# A nanobody against an ArsR family regulator

The target is an ArsR family transcriptional regulator from Ralstonia syzygii, possibly a single domain of it.

Target sequence: MPENLRAARLCHDHLAGQLGTDVSARLLERGWIVRHDDAHTAYDVTAAGERAFAVIGIDVTALRGARRRFAYGCMDWSERRPHLAGALGAALAERCLALGWLARQKHSRALTLTDAGVAGLRAWLVSE

Starting nanobody: EVQLVESGGGLVQAGGSLRLSCVASGIDVIKHNLAWYRQPPGNERDWVATIGLFGIKYADSVKGRFTVSRDNAKNTLYLQMNSLEPEDTATYYCWDKNSRIWGQGTLVTVSS

Here is the predicted structure of the unmutated complex.
């Protein structure tokens, strides 16, 4: 797999690659998403997670009501770690693009992490 | 082409300090998951610390004594090593997880 695709890409509509798996791992580490009762790969969002997602404009309650699976870990082929998929994963990818944190590369599924994205993701995922 | 070049190794007495540097080219250090590993004489490489976009993690054996940092302007990863012990004697390598490139290593010898 080309290095730019390994670094960050869309898997359908959610974040994958080194960035996508790092974001997913950080969400778990923050306790914003948690593994559901050994329901294999399914995730729940905690009360703290709902508030955190709202900060970047994601309405978790609305996503729970959507037709598609809410949130689950999808095994990332290149990283051999899960990335966040489902309605929540798609909403996160869309918000990162809309905020200018990520940009699509022409004629590719690869994503560019912008300087705004470094600052924004750190402010969101690292700060207290 | 990705290159990582370590420096700052040497001989130091137990209880002393050293700062290792890893100068990177071909990558932006602030966008990558970077790590320090060490290889004691006659042993395998052991993980020391990782610095990524969202945080820093340390091996239990170095926690509280070692500090990882980055200087974006110099595109350099640092390892500040304090309270050094003879068991810290090793060749220290920096590693970029994203490109899977290793540096050449720098030798640290801690004498009692």
């Amino acid at each position: 797999m080309p290095e730019n695709l390994r670094a960050a890409r869309l898997c359908h509509d959610h974040l994958a690659g080194q960035l996508g798996t790092d974001v997913s791992a950080r969400l778990l580490e923050r306790g914003w998403i948690v593994r559901h009762d050994d329901a294999h790969t399914a995730y729940d969002v905690t009360a703290a997670g709902e508030r955190a997602f709202a900060v970047i404009g994601i309405d978790v309650t609305a996503l729970r009501g959507a037709r598609r699976r809410f949130a689950y870990g999808c095994m990332d082929w290149s990283e051999r770690r899960p990335h966040l998929a489902g309605a929540l994963g798609a909403a996160l990818a869309e918000r990162c693009l809309a905020l200018g944190w990520l940009a699509r590369q022409k004629h590719s599924r690869a994503l560019t992490l912008t300087d705004a994205g470094v600052a924004g993701l750190r402010a969101w995922l690292v700060s207290e | 082409e990705v290159q990582l070049v370590e420096s700052g190794g040497g001989l130091v007495q137990a209880g002393g300090s050293l700062r290792l540097s890893c100068v990177a080219s071909g990558i932006d250090v602030i966008k990558h998951n970077l790590a320090w590993y060490r290889q004691p004489p006659g042993n395998e490489r052991d993980w020391v610390a990782t610095i990524g976009l969202f945080g820093i993690k340390y091996a239990d054996s170095v926690k509280g004594r070692f500090t990882v940092s980055r200087d974006n302007a110099k595109n350099t990863l640092y390892l500040q090593m304090n309270s050094l012990e003879p068991e810290d004697t090793a060749t220290y390598y920096c590693w970029d997880k994203n490109s899977r490139i290793w540096g050449q290593g720098t030798l640290v010898t801690v004498s009692s």

Residues are numbered sequentially along each chain, without an antibody numbering scheme. All structures and effects here come from computational prediction, and none has been measured.

At the start, the binder's CDR1 reaches target L113, D115, V118 and D22. CDR2 lies against the helical stretches around target D22 and R122, while CDR3 meets target R6 and Q18. Each trial makes one mutation in the parent sequence, the best design up to that point.

## CDR2 beside target D22 and E29

Q: Binder K57 forms a salt bridge with target E29. Would the K57E variant be predicted to bind less well than the parent sequence?

A: No, about as well, and the parent stays. E57 has no stable contact with the target, which suggests the bridge contributes little.

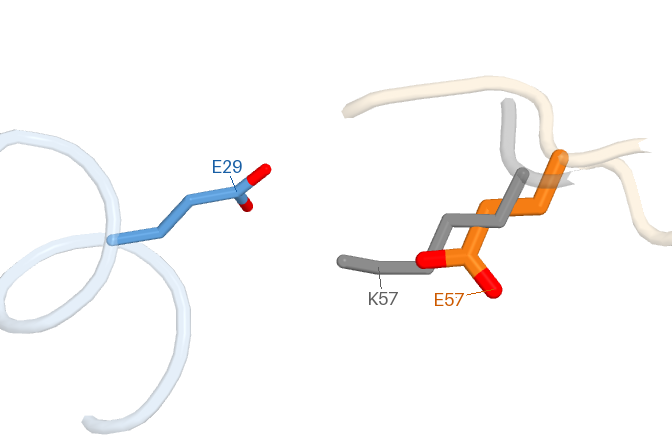
K57E near target E29, with the old side chain gray, the new one orange and target residues blue, as in every close-up. Dashes in these pictures mark polar contacts in a single prediction; only those that persist from model to model count as bonds in the text.

Q: Binder G55 has no lasting contact with the target. Is G55F a gain, a loss or neutral for predicted binding?

A: A gain, and G55F is carried forward. F55 packs against target D22, while binder K31, N33 and F54 gain packing against target L113, Q18 and L19, respectively. The ring probably covers unused surface, and replacing a flexible glycine may steady the loop.

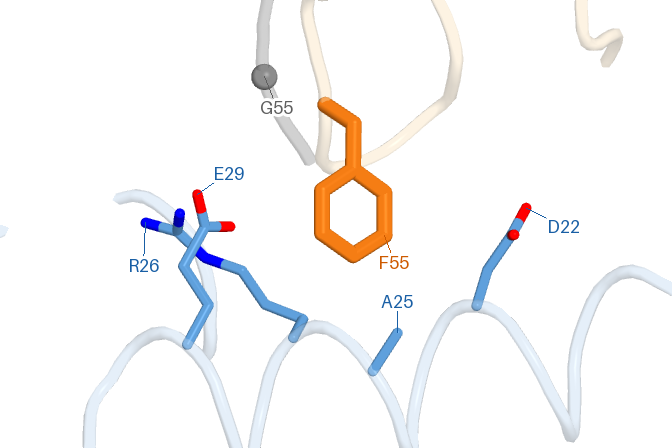
G55F with target D22, A25, R26 and E29.

## CDR3 near target E3 and E79

Q: Binder S99 makes a backbone hydrogen bond with target E3. Does S99T reduce the predicted affinity?

A: No, it seems steady, so serine stays. T99 rests against E3 without that bond, apparently an even trade.

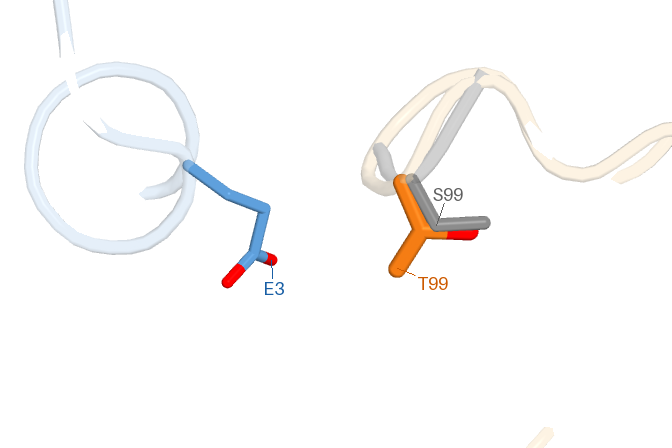
S99T beside target E3.

Q: In the current parent, binder K97 forms a salt bridge with target E79. Would K97Q be expected to weaken binding?

A: No, it should bind about as well, and lysine remains. Q97 only grazes target Q18 and E79, so this salt bridge also looks dispensable.

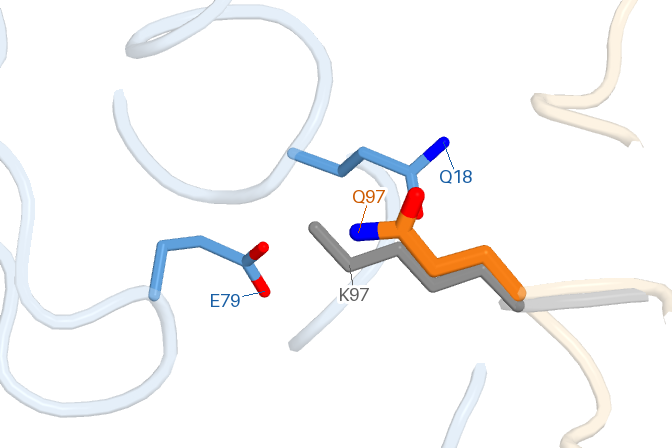
K97Q with target Q18 and E79.

## CDR2 against the helices

Q: Binder L53 lies against target R122 and makes a backbone hydrogen bond with it. Does L53Q count as a predicted gain, a loss or neutral?

A: A large loss, and leucine stays. The variant cannot be placed on the target with confidence, so its contacts are unknown. A polar amide may be a poor match for the largely hydrophobic surface nearby.

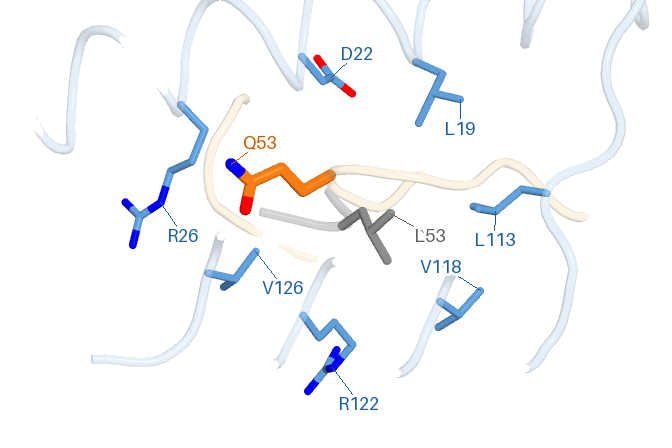
L53Q with target L19, D22, R26, L113, V118, R122 and V126.

Q: Binder F54 sits among target L19, D22, V23, R26, L121, L125 and V126. Does F54L lower the modelled affinity?

A: No, it seems to rise, and F54L joins G55F in the parent sequence. L54 keeps all these partners except L19, and binder L53 now also packs against target V118 and L121. The smaller hydrophobic side chain may let both residues settle between the helices.

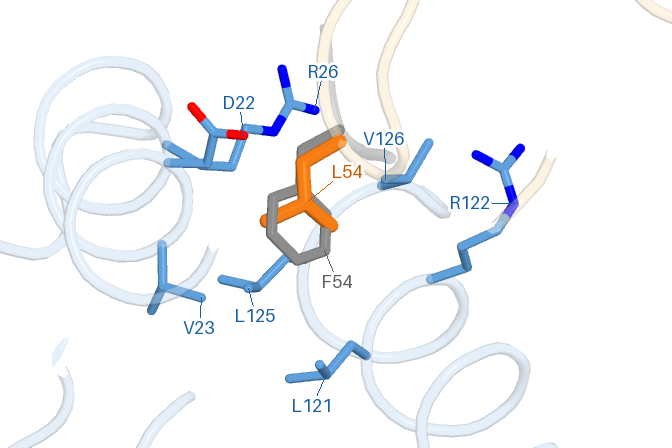
F54L among target D22, V23, R26, L121, R122, L125 and V126.

Q: Binder L53 now touches target V118, L121 and R122. Would the L53F variant be predicted to bind less well than its parent?

A: Yes, less well, so it is dropped. F53 retains those contacts and reaches target L19 and L113, but binder L54 loses touch with target L121. The ring may crowd its neighbor, offsetting the wider reach.

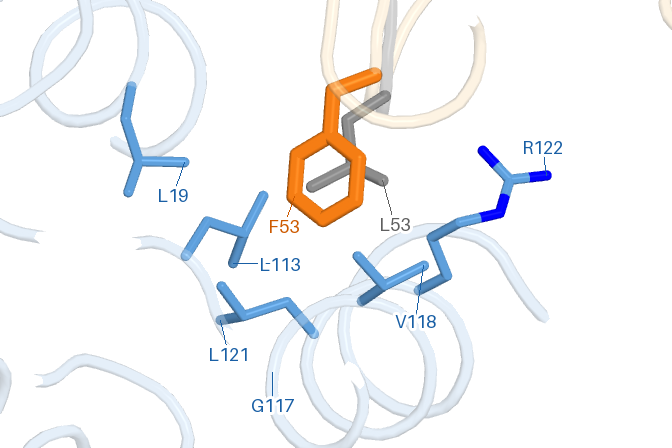
L53F with target L19, L113, G117, V118, L121 and R122.

## CDR3 at target E3 and R6

Q: In this parent, binder S99 only brushes target E3. Is S99R a gain, a loss or neutral for computed binding?

A: Neutral, and the parent is unchanged. R99 packs against E3 and forms a salt bridge with it, while binder F55 loses contact with target E29. Like threonine, arginine brings no net benefit, suggesting that little depends on this side chain.

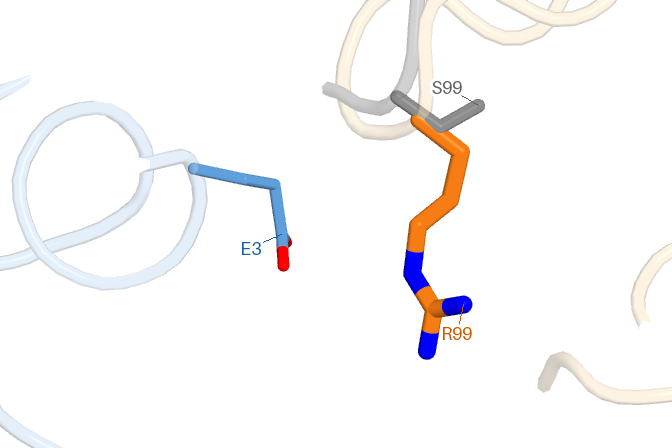
S99R beside target E3.

Q: Binder R100 lies against target R6, although both are positively charged. Does R100K reduce the predicted affinity?

A: Yes, it seems to fall, and arginine stays. K100 keeps the like charge near R6 but loses the packing, and binder N33 no longer packs against target Q18. Flat guanidinium groups can stack despite their charge, which may explain arginine's advantage.

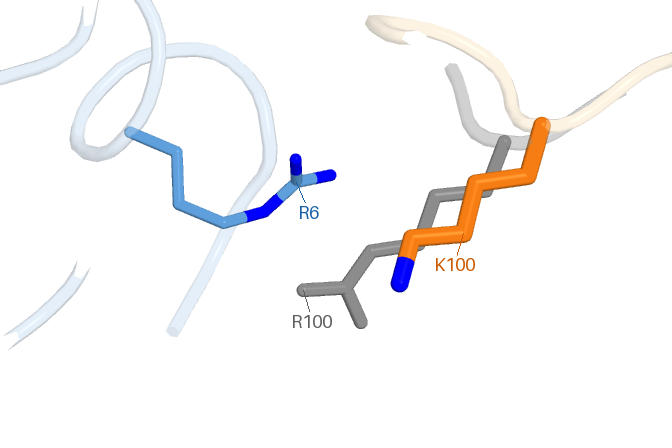
R100K beside target R6.

Q: R100T replaces the same arginine next to target R6 with a small, uncharged residue. Would it be expected to bind less well than the parent?

A: Yes, and it too is set aside. T100 hardly reaches R6, and packing is lost between binder N33 and target Q18 and between binder L54 and target R26. Removing the repulsion apparently does not make up for the lost contact.

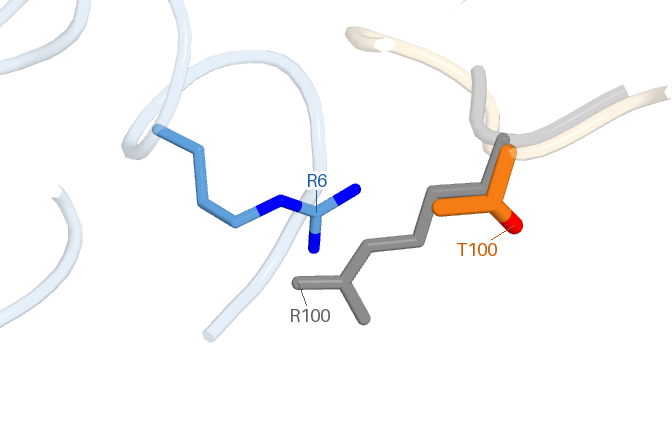
R100T beside target R6.

## Binder position 53 and the helix around target L121

Q: Binder L53 rests on target V118, L121 and R122. Is L53R a predicted gain, a loss or neutral?

A: A large loss, so leucine remains. The binder shifts, and R53 forms a salt bridge with target D115 and a hydrogen bond to the backbone of target L113. Binder K31 loses its own hold on L113, and position 53 no longer packs against L121 or R122. The charged group probably seeks polar partners at the expense of the hydrophobic fit.

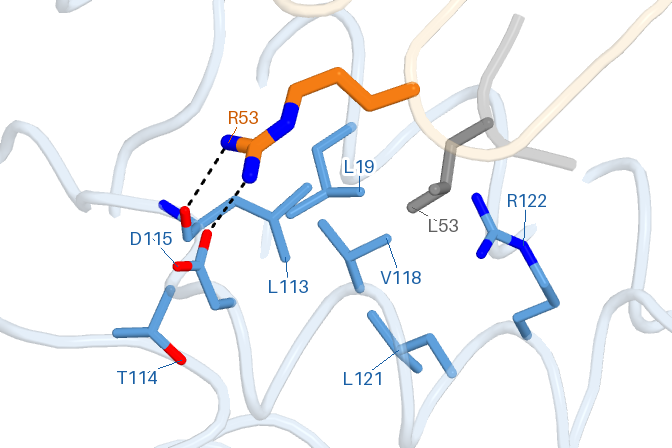
L53R with target L19, L113, T114, D115, V118, L121 and R122.

Q: Does L53P, replacing that same leucine on target V118, L121 and R122, lower the computed affinity?

A: Yes, it seems to decrease, and the mutation is not kept. P53 preserves the backbone hydrogen bond with R122 but packs against target L113 in place of leucine's partners. Binder I30 also loses target V118, and binder L54 loses target R26. Proline is probably too compact to fill leucine's place.

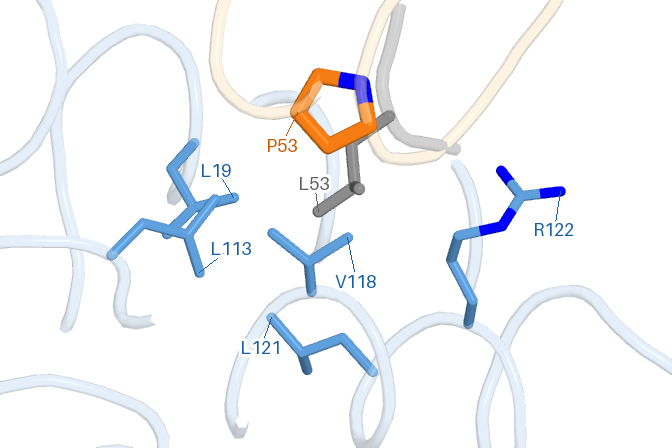
L53P with target L19, L113, V118, L121 and R122.

## CDR3 on the N-terminal helix

Q: Binder N98 hydrogen-bonds to target Q18 and, through its backbone, to target R6. Would N98L be predicted to weaken binding?

A: No, it should bind better, and N98L enters the parent sequence. L98 gives up the Q18 bond, keeps the backbone bond and packs against target E3, R6 and A7. Covering the alanine and the nonpolar stems of the charged residues seems worth more, even though binder F55 loses contact with target A25, R26 and E29.

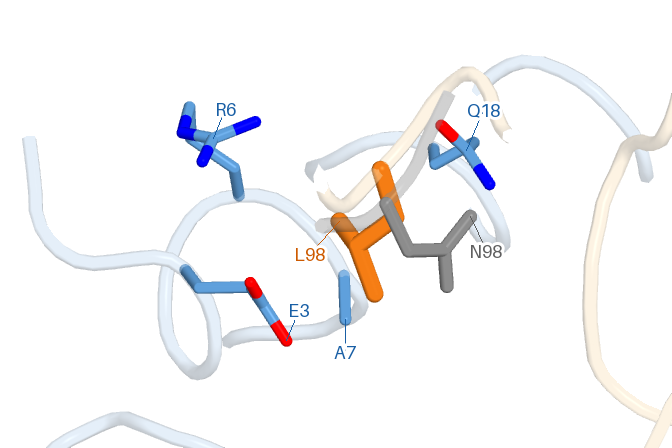
N98L with target E3, R6, A7 and Q18.

Q: Binder L98 now lies on target E3, R6 and A7. Is L98R a gain, a loss or neutral for modelled binding?

A: A large loss, and L98 stays. R98 still touches E3 and A7 and keeps the backbone bond, but no longer packs against R6. A positive charge may be unwelcome here, though the modest change in contacts does not fully explain the drop.

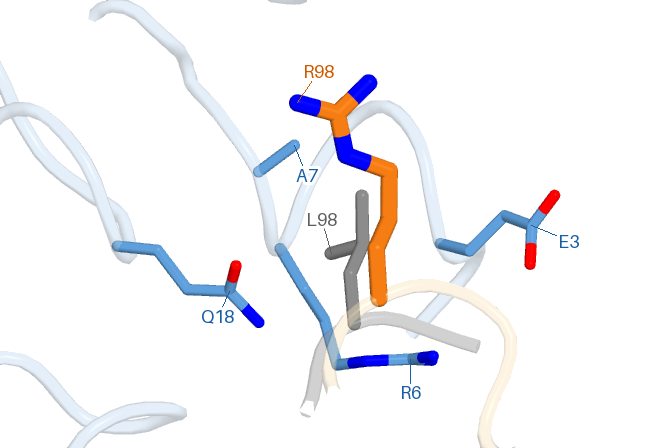
L98R with target E3, R6, A7 and Q18.

## Around target V118

Q: Binder I30, in CDR1, touches target V118. Does I30V reduce the predicted affinity?

A: No, it seems steady, and isoleucine is retained. V30 still reaches V118, so the extra carbon appears unnecessary.

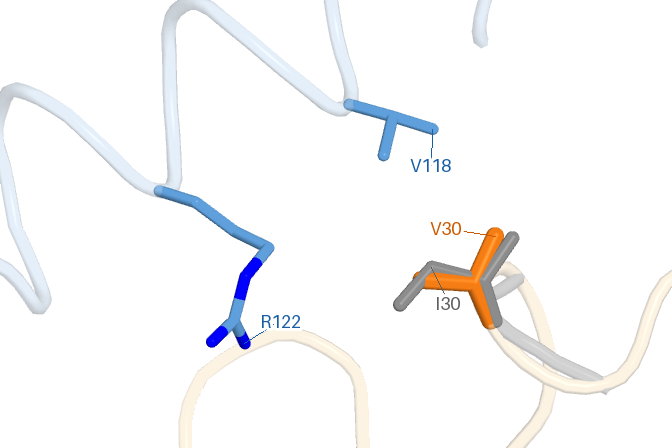
I30V with target V118 and R122.

Q: Binder L53 contacts target V118, L121 and R122. Would L53I be expected to bind less well than the parent?

A: Yes, less well, so the parent stands. Like proline, I53 keeps the backbone bond but packs against target L113 instead, and the contacts of binder I30 with target V118 and binder L54 with target R26 disappear. Isoleucine matches leucine in size, so its branching closer to the backbone is the likely problem.

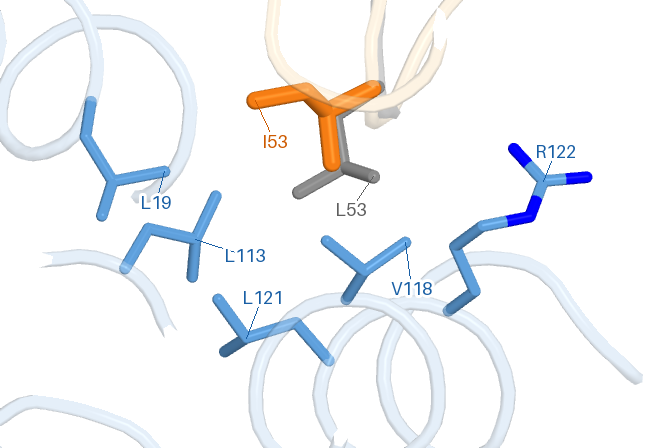
L53I with target L19, L113, V118, L121 and R122.

## What this target wants from a binder

The best design is F54L/G55F/N98L. It is predicted to bind far better than the starting nanobody, with a confidently modelled interface.

Final sequence: EVQLVESGGGLVQAGGSLRLSCVASGIDVIKHNLAWYRQPPGNERDWVATIGLLFIKYADSVKGRFTVSRDNAKNTLYLQMNSLEPEDTATYYCWDKLSRIWGQGTLVTVSS

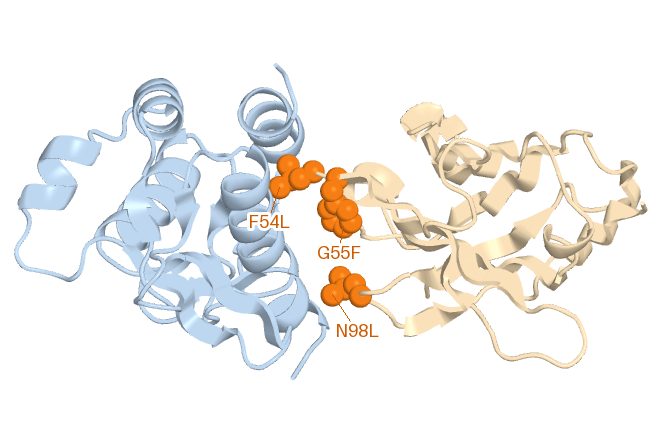
The final complex, with the target pale blue, the binder pale orange and side chains that differ from the start as orange spheres.

The predictions favor well-fitted hydrophobic side chains. In CDR2, that means leucine at 53 against target V118, L121 and R122, leucine at 54 between target V23 and L125, and phenylalanine at 55 over target D22. Position 53 looks especially strict: phenylalanine, proline and isoleucine all fare worse, and glutamine and arginine far worse.

In CDR3, they favor leucine at 98 against target E3, R6 and A7. Arginine beats lysine and threonine at 100, although it no longer packs against R6 in the final model. In CDR1, either isoleucine or valine serves at 30. Binder K31 and N33 supply polar contacts to target L113, D115 and D22, but neither was mutated, so their importance is untested.

Salt bridges from binder positions 57, 97 and 99 make little difference to predicted binding. The changes to avoid most are polar or charged side chains at 53 and arginine at 98.